Researcher: The target is a histidine triad (HIT) family protein, or perhaps one domain of it, with this sequence: MFARADCVFCAIEAGDAPAKIVARWLDAIAFTPLNPVTPGHTLVIPRVHVPDAVTDPAVTAATMHRAAGFAHEAFDHCNLITSVGEPATQTVFHLHIHVVPRTAGDGLLLPWTPQHAARYLTQD
The starting binder is a 65-residue minibinder: NLREAQDENWAYVYEMIEEKQSPETRAEIEALYEAGMKAEDPEERQALFAEMLEAAGFPGYMDQQ

Backbone model:
């Protein structure tokens, strides 16, 4: 269990830390991450603190409902991504759903995207 | 473009944190913000903005994964 004072996303929800809030619901908020990976990249979080998408599925379902509705209104194409645990790259243990708008040729990699050619780029 | 979107977000964040600071901290934050906005190297830029956030009382805030 994480204390609310130790959670940066709880601080954002409370208005105690800076973030550009782009949507508000009774049970969730959406804000722009500090380092967006595409224009319009958005984080959707529940107002209640739960650590990840698998700890409380009812909260996850409600949060995904908000994320999907937001994405439906905002973008033609996107990924909806949430990570569970440090090996999956989670570093803030408050459930968050990345809404990542996508366009053809934008260069963002996913687990199934061919990646090995870029790994070995050399001069010659 | 992505750099423009990032710059707009940083300007928004800067205005939010500047408002709540002592005059001394505000001057430090302003200098870091201006340096970050001018920096061409992405790693240097992230370090300057991280330092700005730390000075404003938000250590570790850059990590949002």
């Amino acid at each position: 269990m994480f204390a609310r004072a130790d959670c940066v996303f709880c601080a954002i929800e409370a208005g105690d830390a800076p973030a550009k809030i782009v949507a508000r619901w009774l049970d969730a908020i959406a804000f722009t991450p500090l380092n967006p990976v595409t224009p319009g990249h958005t984080l959707v979080i529940p107002r209640v603190h739960v650590p990840d998408a698998v700890t409380d599925p009812a909260v996850t379902a409600a949060t995904m409902h908000r994320a999907a509705g937001f994405a439906h209104e905002a973008f033609d194409h996107c990924n909806l991504i949430t990570s569970v645990g440090e090996p999956a790259t989670q570093t803030v243990f408050h459930l968050h759903i990345h809404v990542v708008p996508r366009t053809a040729g934008d260069g963002l990699l996913l687990p199934w995207t061919p990646q090995h050619a870029a790994r070995y780029l050399t001069q010659d | 473009n992505l750099r423009e979107a990032q710059d707009e977000n940083w300007a928004y964040v800067y205005e939010m944190i500047e408002e709540k600071q002592s005059p001394e901290t505000r001057a430090e934050i302003e200098a870091l913000y201006e340096a970050g906005m001018k920096a061409e190297d992405p790693e240097e830029r992230q370090a300057l903005f991280a330092e700005m956030l730390e000075a404003a009382g938000f250590p570790g805030y850059m990590d949002q994964q």
Where does it sit on the target, and what kind of evidence is behind that?

Modeller: Two parts of the binder do most of the touching. Its first helix lies along two target loops, one around P18 to K20 and the other from T32 to P39. On that helix L2, W10, V13 and I17 supply greasy contacts, while Q6 and N9 hydrogen-bond to the target's backbone. The loop at the binder's C-terminal end, from F58 to Q65, covers V8, F9, A17, P18, L34, T91 and V92 of the target. Structures and outcomes alike are computed, not measured: each effect reported here comes from how a structure prediction model scores the interface.

Researcher: The first step makes two replacements on helix 1, N9->V and Y12->D. How does the pair do?

Modeller: It outperforms the starting design in silico and becomes the baseline. N9 touches the target's T32 and hydrogen-bonds to the backbone of P33. V9 gives up that bond but reaches T32, L34 and P36, and a compact, nonpolar side chain probably suits those neighbours. Y12 lies against A19 and K20; D12 keeps only K20, now with a salt bridge. The two arrive together, so neither earns sole credit.

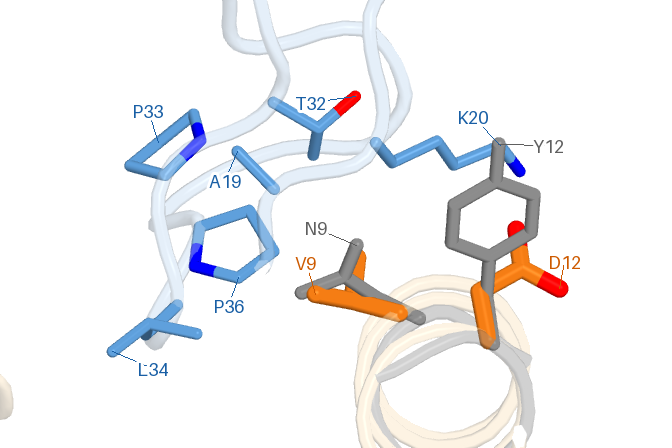
Replacements N9->V and Y12->D near the target's T32, L34, P36 and K20, with the old side chains gray, the new ones orange and the target's residues blue. Only one of the repeated predictions is pictured each time, with dashes for its possible hydrogen bonds; the discussion ignores those that don't recur across predictions.

Researcher: The next step combines V9->Y on helix 1 with F58->V and Y61->W in the C-terminal loop. What happens?

Modeller: The trio underperforms by a wide margin in silico, and the baseline stays. The model commits to no clear pose, so the new contacts can't be read. At stake are V9's contacts with T32, L34 and P36, F58's with A17 and P18, and Y61's with V8 and A17. Y is much bulkier than V and may crowd position 9, but the loop changes could be equally to blame.

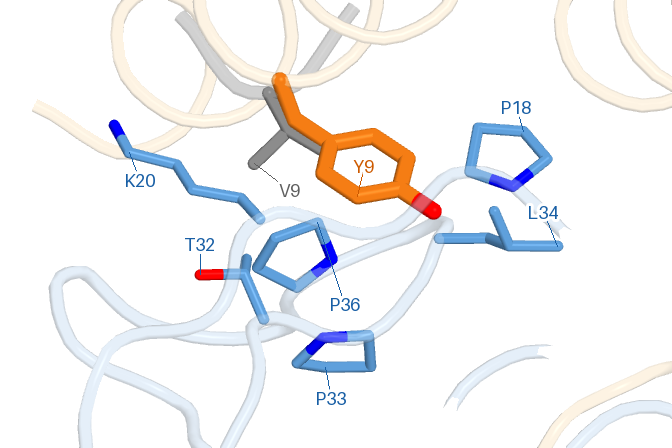
Replacement V9->Y beside the target's T32, P33, L34 and P36.

Researcher: Now L2->M and V9->W on helix 1, with D63->Y in the C-terminal loop. How does that compare?

Modeller: Far below the baseline in silico, so nothing carries forward. Again no trustworthy pose emerges. In the baseline, L2 rests against the target's V37 and T38, V9 holds its three loop contacts, and D63 hydrogen-bonds to T91. The size of W is a plausible problem at position 9, as with Y, though both times other replacements come along.

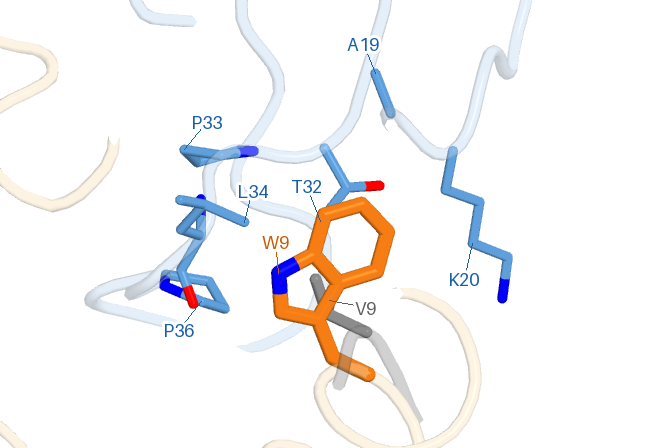
Replacement V9->W beside the target's T32, P33, L34 and P36.

Researcher: What about two neighbours on helix 1, M16->I and I17->E?

Modeller: They underperform badly in silico, and the baseline is unchanged. M16 normally sits on the target's P18 and A19, and I17 on P18. After the step neither position keeps a lasting contact, and the whole binder is placed differently. A charged E is probably a poor partner for P18, but the pair doesn't show which replacement does the damage.

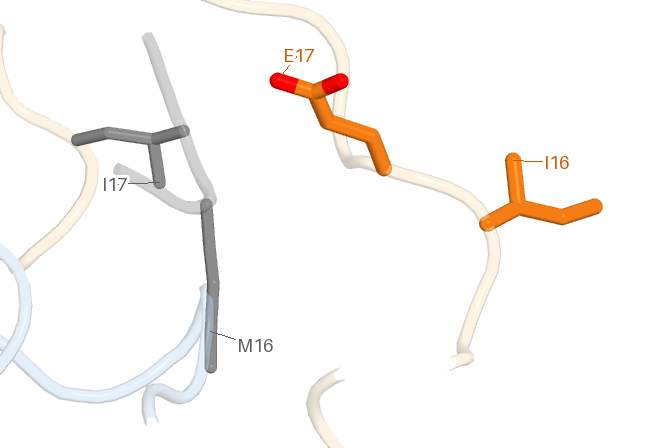
Replacements M16->I and I17->E, with the old binder laid onto the new pose and no target residue close enough to be drawn.

Researcher: The next step has V9->A on helix 1, Q46->Y on helix 3 and D63->Q in the C-terminal loop. Does it help?

Modeller: No, it underperforms the baseline in silico, which therefore stands. A9 keeps P36 but loses T32 and L34, presumably because its side chain is so short. Q63 drops the hydrogen bond D63 makes to T91 and only brushes V8, T91 and V92. Q46 merely grazes N35, and Y46 doesn't manage even that. V13 gains L34 and M16 gains the target's K20, while D12 loses its salt bridge there. The three replacements can't be separated.

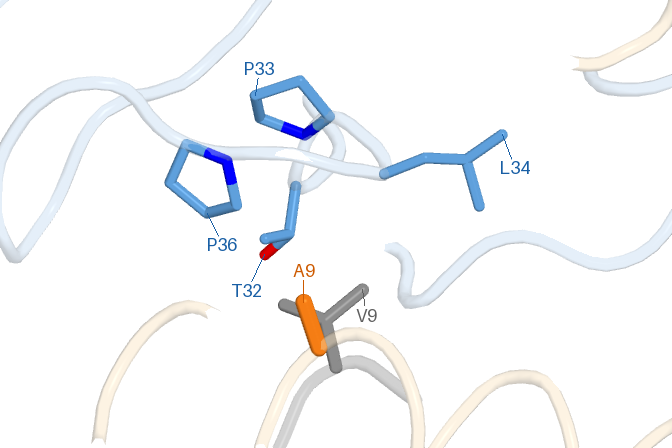
Replacement V9->A beside the target's T32, P33, L34 and P36.

Researcher: Then E8->K and I17->L on helix 1, plus Q64->A near the C-terminal end. Where does that land?

Modeller: Below the baseline in silico, so it is dropped. Q64 lies against F9 and L34 and its side chain hydrogen-bonds to L34's backbone. A64 has no polar group to make such a bond, a likely part of the loss, and it only skims V8, F9, T91 and V92. Nearby, D63 lets go of T91 and Q65 loses its backbone pairing with V92. L17 still rests on P18, while K8 gives up E8's light contact with the target's K20. The blame remains shared.

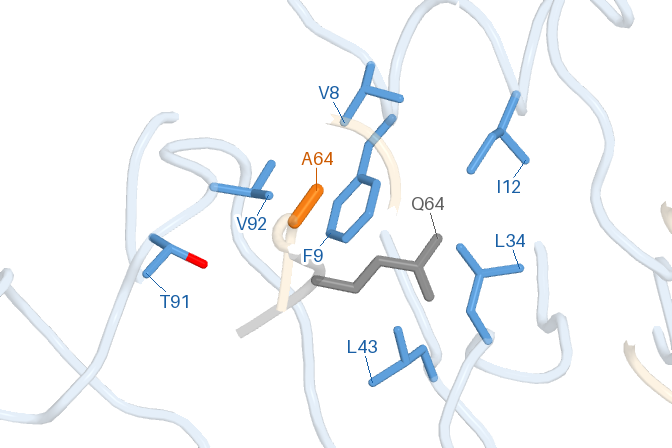
Replacement Q64->A near the target's F9, L34, T91 and V92.

Researcher: Four replacements come next: Q6->R and V9->T on helix 1, Y61->L and D63->N in the C-terminal loop. What is the verdict?

Modeller: The set roughly matches the baseline in silico, and it isn't carried forward. R6 keeps Q6's bond to the backbone of P36 and adds one to N35. T9 holds T32 and L34 but leaves P36. L61 keeps V8, gives up A17, and gains I12, P18 and L34. N63 still hydrogen-bonds to T91, now to its backbone as well. The contacts look richer on balance, and they don't explain why the prediction fails to improve.

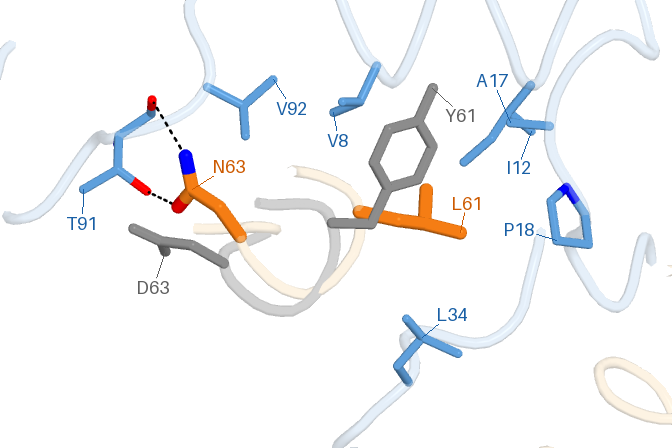
Replacements Y61->L and D63->N near the target's V8, I12, P18, L34 and T91.

Researcher: Next, three on helix 1: L2->N, I17->R and K20->F. How do they fare?

Modeller: The baseline outperforms them in silico and remains in place. N2 hydrogen-bonds to the backbone of V37 but no longer touches T38. R17 loses P18, perhaps because a charged side chain gains little from a nonpolar proline. The binder's own K20 touches nothing steadily, whereas F20 reaches D16, A17 and P18. Q6 also loses its bond to P36's backbone. The new aromatic contact doesn't rescue the set, and no single replacement can be singled out.

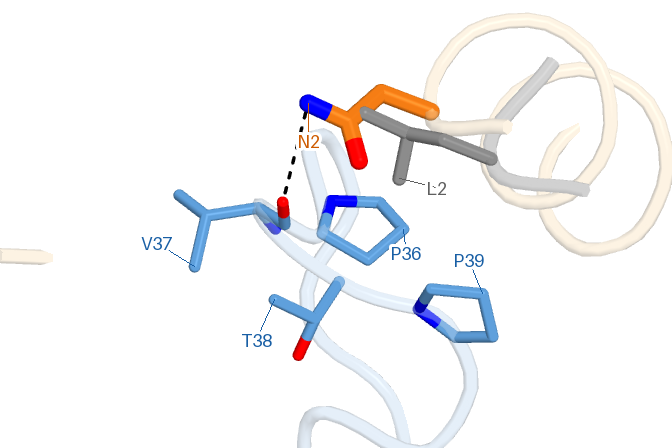
Replacement L2->N near the target's P36, V37 and T38.

Researcher: This step pairs Y61->L and D63->N again, now with K38->A on helix 2. What changes?

Modeller: It outperforms the baseline in silico and takes its place. L61 keeps Y61's contacts with V8 and A17 and adds I12, P18 and L34, and an aliphatic side chain plausibly suits that greasy group. N63 loses the hydrogen bond to T91 and only grazes V8, T91 and V92. Position 38 has no lasting target contact before or after. The same loop pair brings no gain alongside R6 and T9, so its benefit seems to depend on its company.

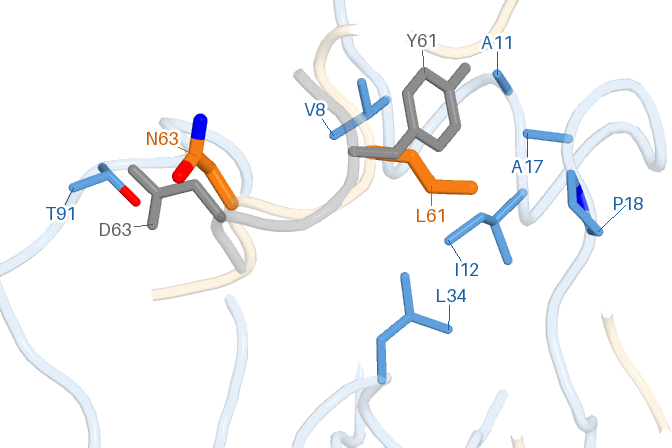
Replacements Y61->L and D63->N near the target's V8, I12, A17, P18 and L34.

Researcher: What follows from E8->Q on helix 1 with Q64->W and Q65->R at the C-terminal end?

Modeller: A large underperformance in silico, so the baseline holds. W64 touches far more of the target than Q64 does, including V8, F9, I12, F31, L34 and L43, but it loses the hydrogen bond to L34's backbone. Q8 has no charge with which to keep E8's salt bridge to the target's K20, which may contribute. R65 keeps its backbone bonds to T91 and gains one to H96, but loses V92. More contact clearly doesn't guarantee a better prediction, though the culprit stays open.

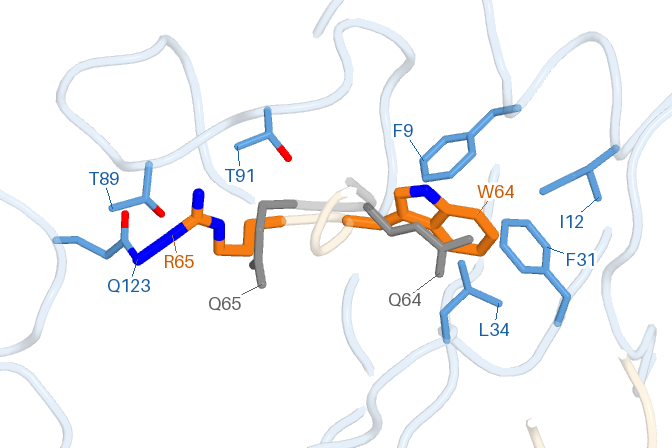
Replacements Q64->W and Q65->R near the target's F9, I12, F31, L34 and T91.

Researcher: Now M16->Q on helix 1, Q46->K on helix 3 and Q65->N at the C-terminal end. Better or worse?

Modeller: Better: the trio outperforms in silico and becomes the baseline. Q16 stays on P18 and exchanges M16's contact with A19 for a hydrogen bond to that residue's backbone. This polar side chain can make a bond that M cannot, which may help. N65 keeps the backbone bonds to T91 and V92 but no longer rests against T91. K46 grazes N35 just as Q46 does. D12's salt bridge with the target's K20 disappears, yet the set still gains.

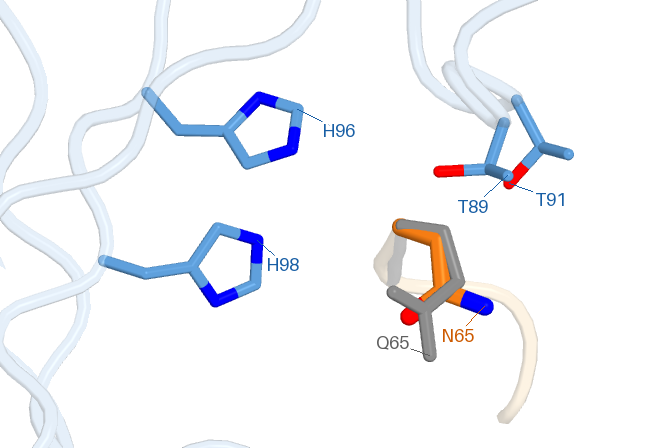
Replacement Q65->N near the target's T89, T91, H96 and H98.

Researcher: Four more: N1->S at the start of the chain, Q6->S on helix 1, Q21->A in the loop after it, and F58->Y in the C-terminal loop. What do the predictions say?

Modeller: The group outperforms in silico and is the new baseline, though the contacts don't explain why. Y58 rests on A17 and P18 exactly as F58 does. S6 gives up the bond to P36's backbone and merely brushes that residue, while L2 picks up a contact with it. S1 skims P39 as N1 does, and position 21 touches nothing steadily either way. No one replacement can claim the gain.

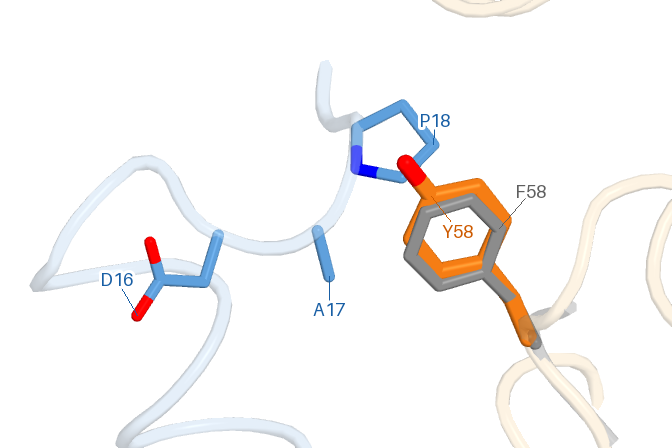
Replacement F58->Y near the target's D16, A17 and P18.

Researcher: Next come L2->M on helix 1 and, at the C-terminal end, Q64->L and N65->F. Any gain?

Modeller: None; the set underperforms in silico and the baseline stays. The binder shifts to a different pose. M2 loses P36, V37 and T38, and L64 loses F9 and L34. L64 also cannot replace Q64's side-chain hydrogen bond, a plausible weakness. F65 rests only on D16, without the backbone bonds N65 makes to T91 and V92. With the whole pose moved, the individual effects can't be untangled.

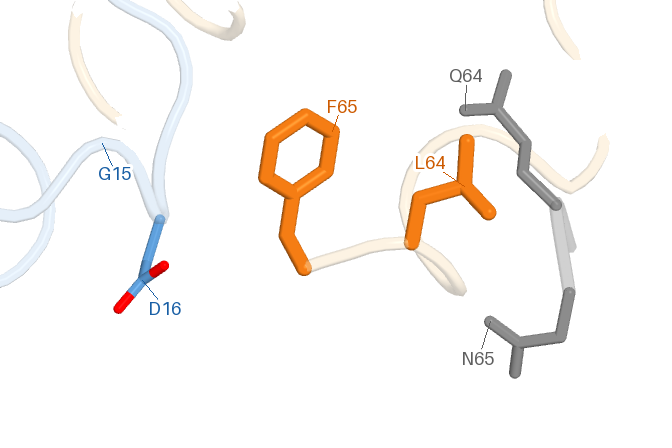
Replacements Q64->L and N65->F near the target's G15 and D16, with the old binder laid onto the new pose.

Researcher: And S1->G at the start of the chain, Q16->R on helix 1 and Y58->R in the C-terminal loop?

Modeller: They fall far short of the baseline in silico and are set aside. The model finds no pose it can stand behind. What is put at risk is Q16's contact with P18 and its bond to A19's backbone, Y58's hold on A17 and P18, and S1's faint touch on P39. Extra positive charge near the target's K20 may be unwelcome, but that is only an inference from a combined step.

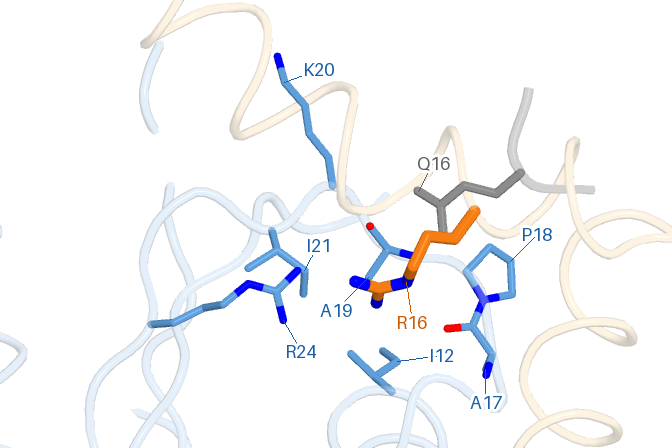
Replacement Q16->R near the target's P18, A19, K20 and R24, with the variant laid onto the earlier design's pose.

Researcher: What about A5->E and V13->A on helix 1, with L61->E in the C-terminal loop?

Modeller: In silico this underperforms heavily, leaving the baseline as it is. E61 only grazes V8, where L61 also covers I12, A17, P18 and L34; a charged side chain is probably ill suited to that greasy patch. E5 does gain contact with P39 and a hydrogen bond to G40's backbone, and A13 stays on P18. Elsewhere, E8 loses its salt bridge with the target's K20. Position 61 is the likeliest weak point, not a proven one.

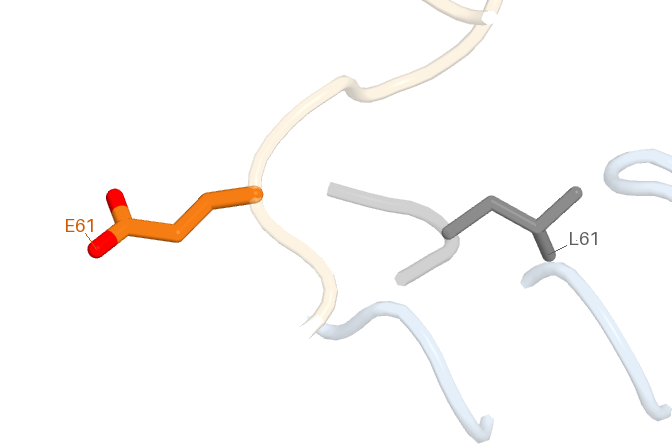
Replacement L61->E, with the old binder laid onto the new pose and no target residue close enough to be drawn.

Researcher: Then L2->F and V9->A on helix 1, with Q64->M at the C-terminal end. Does this set hold up?

Modeller: It doesn't: it trails the baseline by a wide margin in silico. F2 keeps V37 and T38 but leaves P36. A9 only skims T32 and L34, which V9 holds firmly. M64 reaches F9, F31, P33 and L43 but loses L34, including the backbone hydrogen bond that its side chain is not equipped to make. That may matter, but all three replacements share the result.

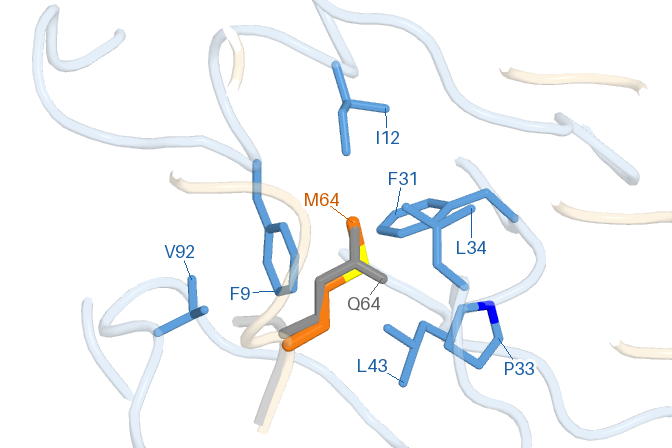
Replacement Q64->M near the target's F9, F31, P33, L34 and L43.

Researcher: With no steps left, which design stands as the overall best?

Modeller: The current baseline, the one that gained S1, S6, A21 and Y58. It far outperforms the starting design in silico, with a confidently predicted interface, though whether it really binds is unknown. Its sequence is: SLREASDEVWADVYEQIEEKASPETRAEIEALYEAGMAAEDPEERKALFAEMLEAAGYPGLMNQN

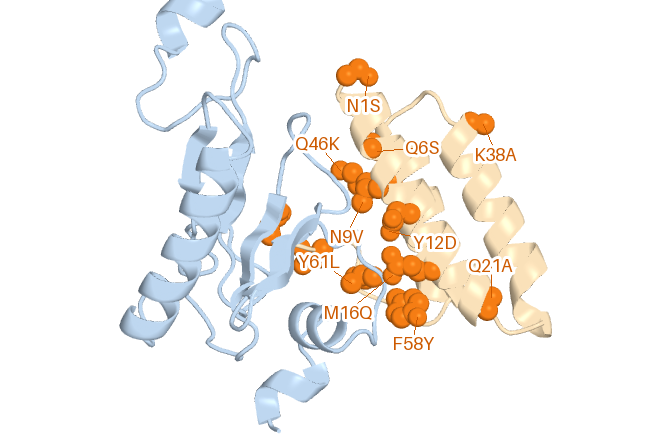
The whole final complex, with the target pale blue, the binder pale orange and the side chains that differ from the start shown as orange spheres.

Researcher: So what does this target want from a binder?

Modeller: The predictions favor a greasy first helix. Position 9 wants something compact: V works, T sits in a set that breaks even, A appears only in weaker sets, and Y and W only in steps that lose a clear pose. L2 and I17 are best left alone, since every set replacing either one underperforms, even with I17->L, which keeps its contact with P18.

In the C-terminal loop, L61 suits the patch formed by V8, I12, A17, P18 and L34, while sets with W or E there do badly. Position 58 favors an aromatic, F or Y, over V or R.

Polar groups matter at particular points. Q64 combines contact with F9 and L34 and a bond to L34's backbone; A, W, L and M all appear in losing sets, even when W or M touches more of the target. Q16 can bond to A19's backbone, and N or Q at 65 keeps the backbone pairing with T91 and V92. Near the target's K20, an acid at position 8 looks worth keeping, whereas D12's salt bridge seems dispensable.

What to avoid, then, is bulk at position 9, charge against the P18 and L34 patch, and trading Q64's hydrogen bond for extra greasy contact. Nearly all of this comes from replacements made together, so each lesson is a lead to test one position at a time.